# Reading a minibinder interface on a Roadblock/LAMTOR2 domain

Let's begin with the surface our binder covers. It has two neighbouring parts: a loop, flanked by strands, where an aspartate sits among hydrophobic side chains, and the face of a helix with charged residues at one end. The target is a Roadblock/LAMTOR2 domain-containing protein from Actinomycetes.

Here is its sequence: MDKEAVLKELTALRADVPGVTETATASVDGMLLVADTDEARPDVLAALAATTLGLGKSTGHETGMGELREVVVRCAGGHIVVYAVGKKALMVVLGDEGLDVARLHVRSRTTVQNLADLVEP

The binder has 64 residues and meets this surface with an N-terminal loop and two helices.

Here is the starting design: SRREYKPLSDDTTPEEFLEIARGVAEILREELGPVLPPGVFRAMMADFRAKVAERYRDFLAARA

Here is the predicted structure of the unmutated complex.
């Protein structure tokens, strides 16, 4: 896996979407791949994001909604958004209170597609 | 932080992979064990272990 290219994708997303503060990629089993983080502990973030994504996938399956795209967690202090990346990876995005989640979803489509090609086994 | 983490890499040995998996399990127990109902936490940890076992087999196969 080209970790430099993955980091470039993460930093480009952070630069292009105001309000994105930290990003990381991880495997769906919660193992950190690449971090573009500041205050977050990237290993804790990776483990929790994988759990969040897994619960989202299970909920979508049990309700007949099909494949999960993302999970959005809205908090008083900001946003946590977890995207499925291919079958075996994820991208977690932290954003501040002012994050425009709709804009993030539009811009992240390219990021998710590029990351899927980079992180495949 | 509680321990220094190591990201997965192309150079990760099977032994290092298992060490990383143990670290993730510890994080899940510390962060989620106190806040989830015990039955939910147990089911989630069983799912995590199944994913690790599957990934470990794939991990070994990729190095063949």
């Amino acid at each position: 896996m080209d970790k430099e290219a993955v980091l470039k994708e993460l930093t480009a997303l952070r630069a292009d979407v105001p309000g994105v503060t930290e990003t990381a990629t991880a495997s769906v089993d919660g193992m950190l791949l690449v971090a573009d983080t500041d205050e977050a502990r990237p290993d804790v973030l990776a483990a929790l994001a994988a759990t969040t994504l897994g619960l989202g996938k299970s909920t979508g399956h049990e309700t007949g909604m099909g494949e999960l795209r993302e999970v959005v967690v809205r908090c008083a202090g900001g946003h946590i958004v977890v995207y499925a990346v291919g079958k075996k990876a994820l991208m977690v995005v932290l954003g501040d209170e002012g994050l425009d989640v709709a804009r993030l979803h539009v811009r992240s489509r390219t990021t998710v597609q590029n990351l899927a090609d980079l992180v495949e086994p | 932080s509680r321990r220094e983490y190591k990201p997965l890499s192309d150079d990760t040995t099977p032994e290092e992979f298992l060490e990383i998996a143990r670290g993730v399990a510890e994080i899940l127990r510390e962060e989620l064990g106190p806040v989830l109902p015990p039955g939910v936490f147990r089911a989630m940890m069983a799912d995590f272990r199944a994913k690790v076992a599957e990934r470990y087999r794939d991990f070994l196969a990729a190095r063949a």

Every structure and binding effect I describe is computed, and none is measured. We compare each variant with the baseline, meaning the best design so far.

## 1. E31R

In summary, E31R is predicted to be a neutral change. Glu31, in the binder's first helix, forms a salt bridge with target Arg41 and rests against target Val44. Arginine gives up both and brings a positive charge near Arg41. That sounds costly, so perhaps the salt bridge contributes little. We keep the starting design.

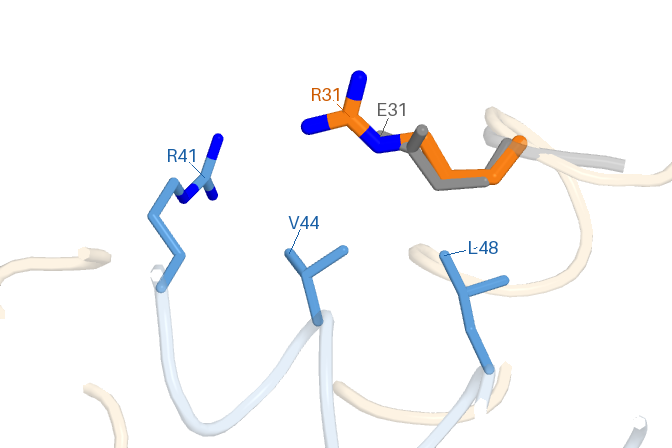
E31R beside target Arg41, Val44 and Leu48, with the old side chain gray, the new one orange and target residues blue. Throughout, dashed lines are the polar contacts of just the one model drawn; the text follows the consensus of the predictions, so the two can differ.

## 2. P7I and M44V

The variant with P7I and M44V gives a predicted affinity gain. In the binder's loop, Ile7 lies against target Leu32 and Leu33, as proline does. In the second helix, Val44 takes over methionine's contact with target Thr51.

Elsewhere, binder Lys51 reaches target Val28, while some loop contacts disappear: binder Leu8 loses its backbone hydrogen bond with target Leu32 and its packing against target Leu33, and binder Asp10 loses its hydrogen bond to the backbone of target Met1. This comparison cannot divide the credit, and both mutations enter the baseline.

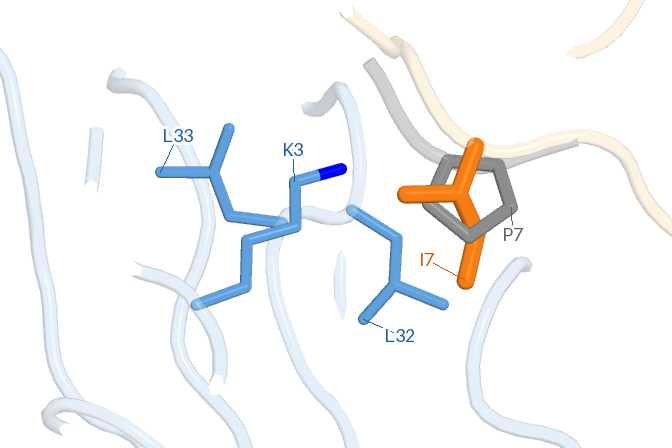
P7I with target Lys3, Leu32 and Leu33.

## 3. F48N

The F48N variant gains predicted affinity. Phe48, in the binder's second helix, leans on target Asp29, whereas asparagine hydrogen-bonds to that residue's backbone. A small polar amide plausibly suits this acidic spot better than an aromatic ring. We carry Asn48 forward.

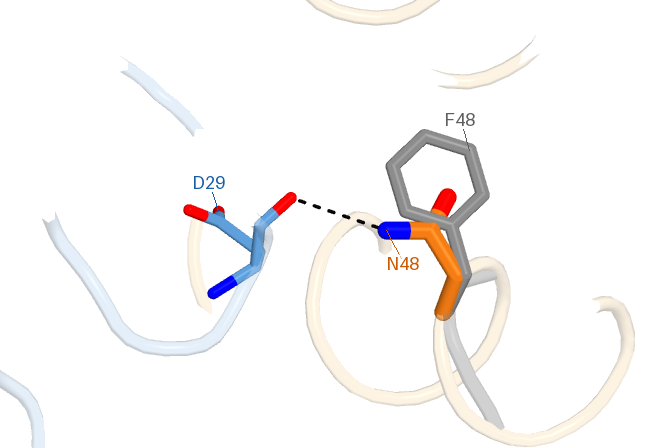
F48N next to target Asp29.

## 4. I7P

Predicted affinity for the I7P variant goes down. Either residue touches target Leu32 and Leu33, and binder Val52 even adds a contact with target Met31, so the contacts don't explain the loss. Proline's constrained backbone may suit this loop less well. The reversal does show that isoleucine is preferred to proline in this background, and Ile7 stays.

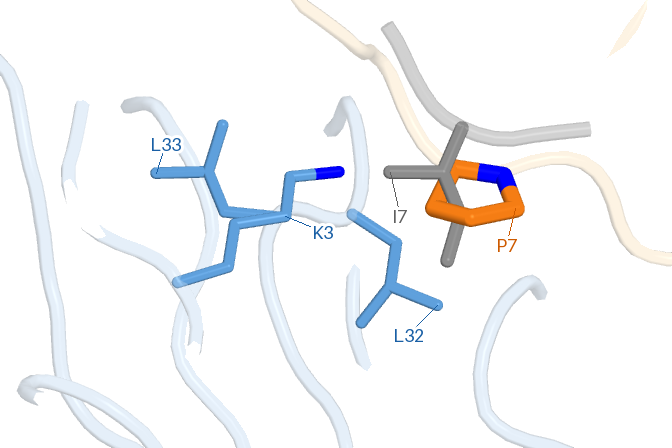
I7P with target Lys3, Leu32 and Leu33.

## 5. Y5V and I7A

Checked in silico, Y5V with I7A looks like a wash. In the binder's loop, Val5 keeps tyrosine's contacts with target Pro42 and Asp43 but no longer reaches target Leu32. Binder Ala7 still touches both target leucines, and the loop contacts of binder Leu8 and Asp10 return. Those may offset the smaller side chains. The baseline is unchanged.

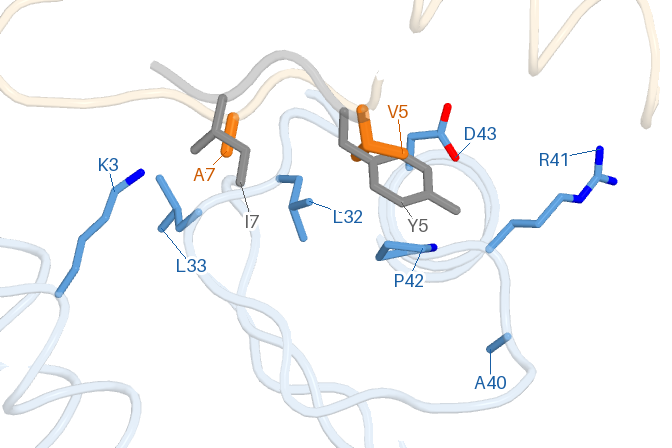
Y5V and I7A near target Leu32, Leu33, Pro42 and Asp43.

## 6. I7K and E31K

Note that I7K with E31K weakens predicted affinity for the target. Binder Lys7 still meets target Leu32 and Leu33, but brings a charge to a hydrophobic patch. Binder Lys31 keeps glutamate's contact with target Val44, loses the one with target Leu48, and sits near positive target Arg41.

Binder Glu54 also loses its salt bridge to target Lys88, while binder Val52 picks up target Met31. Since arginine at binder position 31 is tolerated in the starting design, I lean toward Lys7 as the cause, though neither mutation is isolated. We keep neither.

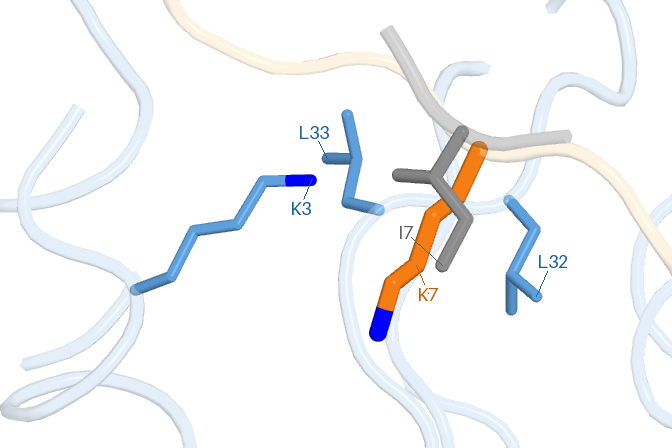
I7K with target Lys3, Leu32 and Leu33.

## 7. L8F and A21M

The summary for L8F with A21M is a large predicted setback. In the binder's loop, Phe8 keeps target Met31, adds target Leu33 and a backbone bond with target Leu32, and loses the backbone's bond to target Lys3. In the first helix, Ala21 only grazes target Met31, while methionine presses on both it and target Asp29.

Meanwhile, binder Val24, Val44 and Lys51 lose their contacts with target Met31, Thr51 and Val28, respectively. Extra bulk from either mutation may be propping the interface open. Both are dropped.

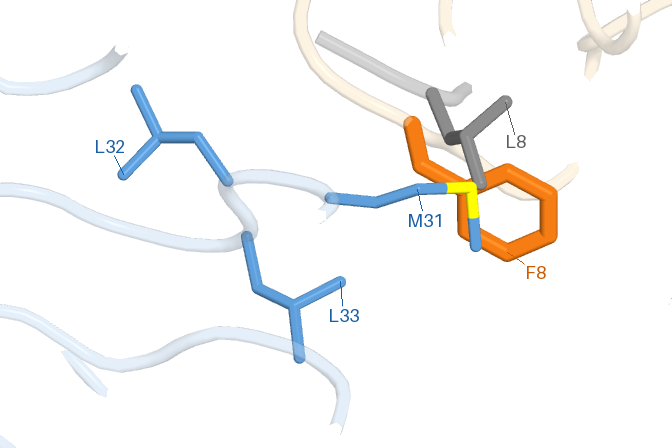
L8F beside target Met31, Leu32 and Leu33.

## 8. A21L and L28A

Combining A21L with L28A gives a large predicted affinity loss. In the baseline's first helix, Ala21 sits at the edge of target Met31, and Leu28 covers target Ala47. The variant cannot be placed reliably on the target, so we have no new contacts to read. Crowding at one position or a cavity at the other could be responsible. The baseline stands.

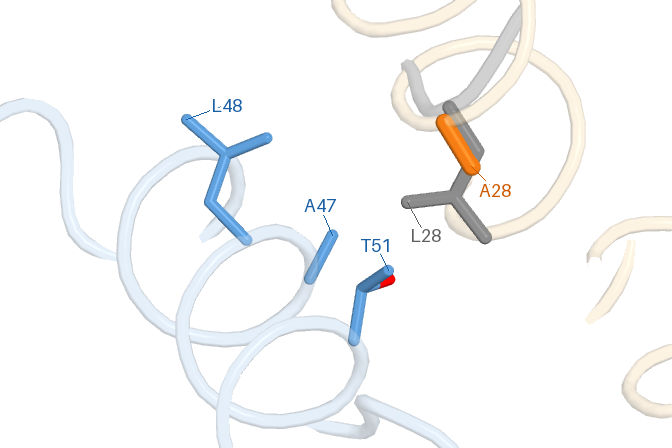
L28A with target Ala47, Leu48 and Thr51.

## 9. I7L and R55E

The variant carrying I7L and R55E loses a great deal of predicted affinity. Binder Leu7 holds target Leu32 but not Leu33. In the binder's second helix, Arg55 hydrogen-bonds to target Ser27 and forms a salt bridge with target Asp29; glutamate replaces these with a negative charge near that aspartate.

The bridge from binder Glu54 to target Lys88 goes too, although the binder's Leu8 and Asp10 loop contacts return. Repulsion is a plausible cause, but I7L may contribute. Neither goes forward.

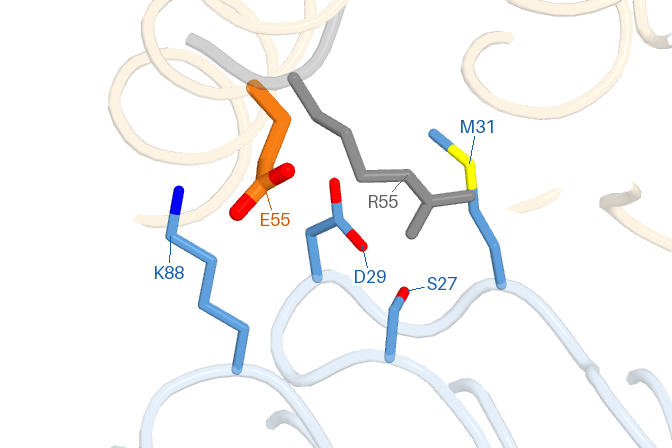
R55E among target Ser27, Asp29, Met31 and Lys88.

## 10. L32Y

Predicted affinity for the L32Y variant falls sharply. This is the binder's own Leu32, in the first helix, nestled against target Leu48 and Thr51. With tyrosine, no trustworthy bound arrangement emerges. My inference is that the larger ring and its hydroxyl fit poorly against the target helix. Leucine stays.

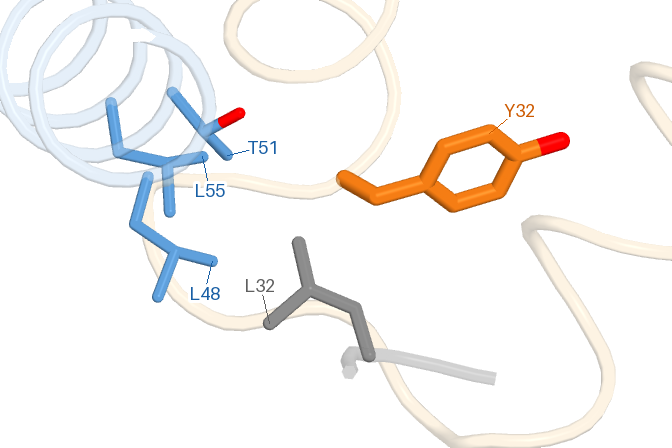
L32Y, laid onto the baseline's pose, with target Leu48, Thr51 and Leu55.

## 11. E54T and R55E

Checked in silico, E54T with R55E looks like a downgrade. In the binder's second helix, Thr54 gives up the salt bridge to target Lys88 and finds no lasting partner. Binder Glu55 touches target Asp29 and Lys88, without arginine's hydrogen bond or salt bridge. The binder's Leu8 and Asp10 loop contacts return again.

Both variants containing R55E fare worse, which suggests that an acid is unwelcome here, though neither tests it alone. We retain the baseline.

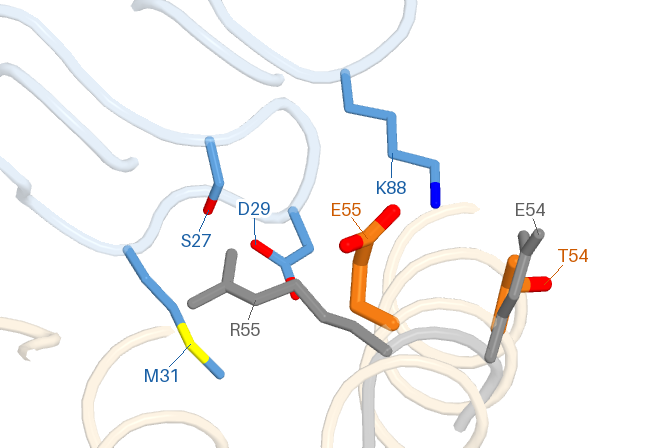
E54T and R55E with target Ser27, Asp29, Met31 and Lys88.

## 12. I7A

Notice that I7A leaves predicted affinity about as it is. Alanine keeps the contacts with target Leu32 and Leu33, and binder Leu8 and Asp10 regain their loop contacts. Binder position 7 apparently needs little bulk. Read alongside variant 5, this also suggests that Y5V costs little. We stay with Ile7.

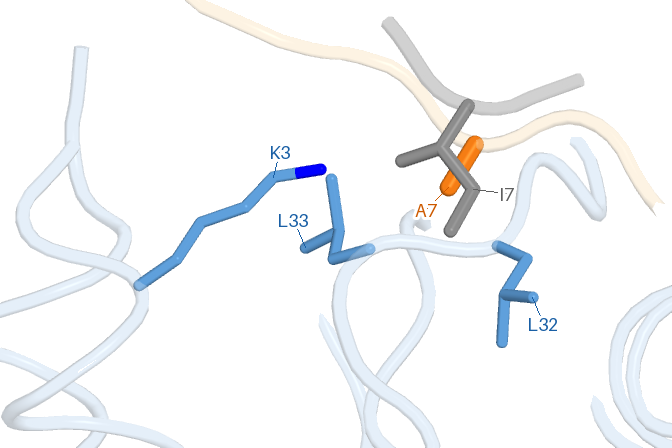
I7A with target Lys3, Leu32 and Leu33.

## 13. K51S

In short, K51S is a major predicted setback. Lys51, in the binder's second helix, lies along target Val28 and Asp29, and serine scarcely reaches either. Binder Glu54 also loses its bridge to target Lys88. Lysine probably offers both a long chain for packing and a favourable charge near the aspartate, and it stays.

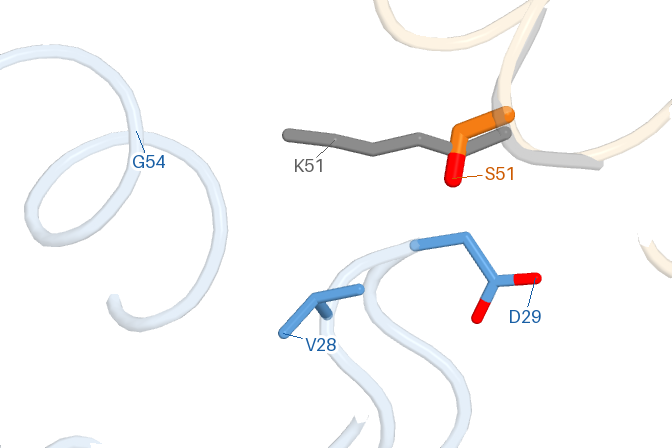
K51S near target Val28, Asp29 and Gly54.

## 14. V24Q

Variant V24Q brings a steep loss in predicted affinity. Val24, in the binder's first helix, fits against target Gly30 and Met31. The glutamine variant has no dependable modelled placement, so we can only reason from valine's contacts. Glycine allows a close approach, which probably leaves little room for a longer, polar side chain. We keep valine.

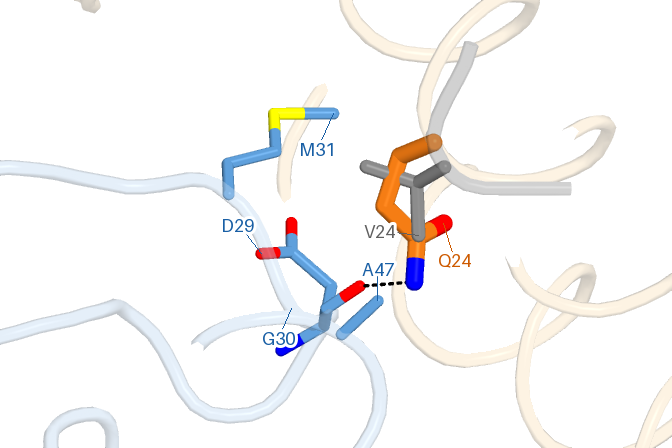
V24Q among target Asp29, Gly30, Met31 and Ala47.

## 15. R55H

The R55H variant gains a great deal of predicted affinity. Arginine's hydrogen bond to target Ser27 and salt bridge with target Asp29 give way to a histidine that both hydrogen-bonds to Asp29 and lies against it. The compact ring may simply fit this spot better.

The binder's Leu8 and Asp10 loop contacts return as well, but they also appear in neutral and poorer variants, so they are unlikely to explain the gain alone. His55 joins the baseline.

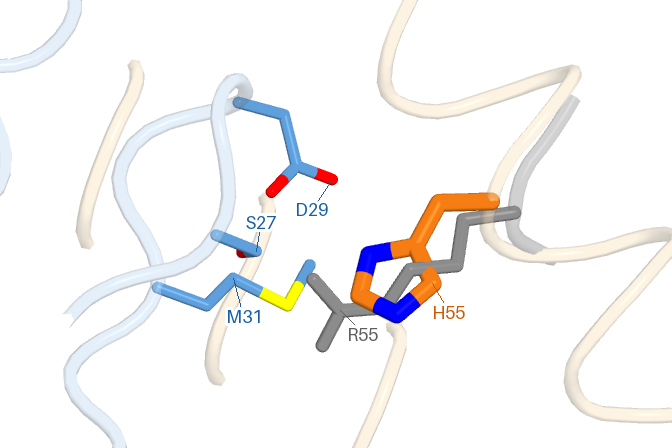
R55H beside target Ser27, Asp29 and Met31.

## 16. E4H

Predicted affinity for the E4H variant stays about the same. Near the start of the binder's loop, glutamate and histidine alike only brush target Asp43. The position seems too peripheral for this swap to matter, and we keep Glu4.

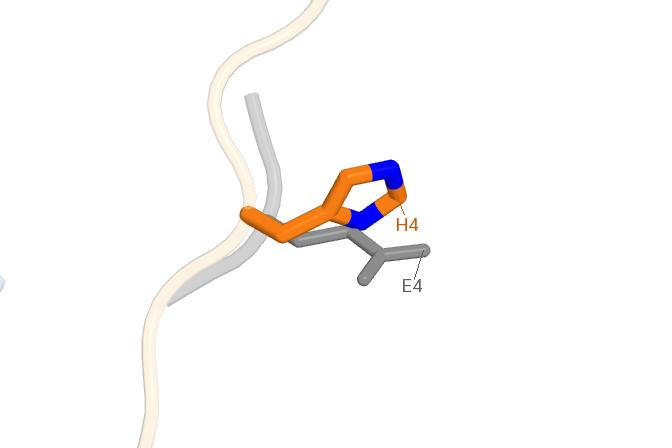
E4H, with no target residue close enough to be drawn.

## What this target wants from a binder

The best design overall carries P7I, M44V, F48N and R55H. It is predicted to bind far better than the start, with a confidently modelled interface.

Here is its sequence: SRREYKILSDDTTPEEFLEIARGVAEILREELGPVLPPGVFRAVMADNRAKVAEHYRDFLAARA

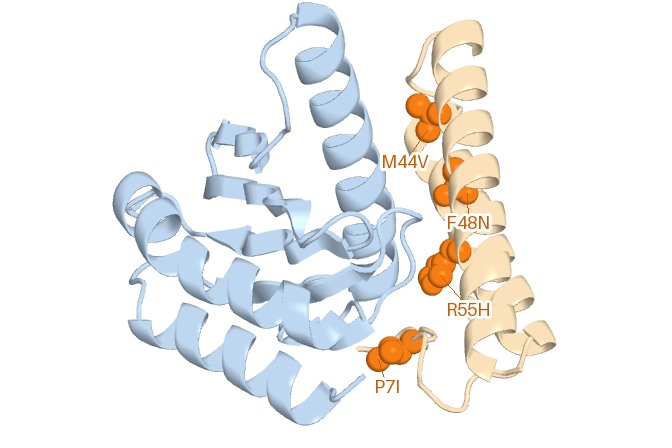
The whole final complex, with the target pale blue, the binder pale orange and side chains that differ from the start as orange spheres.

So what do the predictions favor? First, a closely fitted, hydrophobic first helix. Binder Phe17, Ile20 and Val24 gather around target Met31, while binder Ile27, Leu28 and Leu32 cover the target helix, joined by Val44 from the binder's second helix. The predictions argue against glutamine at binder position 24 and tyrosine at 32. Paired mutations also caution against enlarging 8 and 21 or shrinking 28.

Second, they favor polar partners around target Asp29: on the binder, asparagine at 48, a long lysine at 51 and histidine at 55. Serine at 51 is disfavored, and so, probably, is an acid at 55. Salt bridges alone are a poor guide, since the one at 31 appears dispensable and the one at 55 is outdone by histidine.

Finally, the binder's loop runs along target Leu32 and Leu33 and allows more freedom, particularly at binder positions 4 and 5. There the predictions favor keeping leucine at 8, with isoleucine or alanine at 7 in preference to proline and perhaps lysine.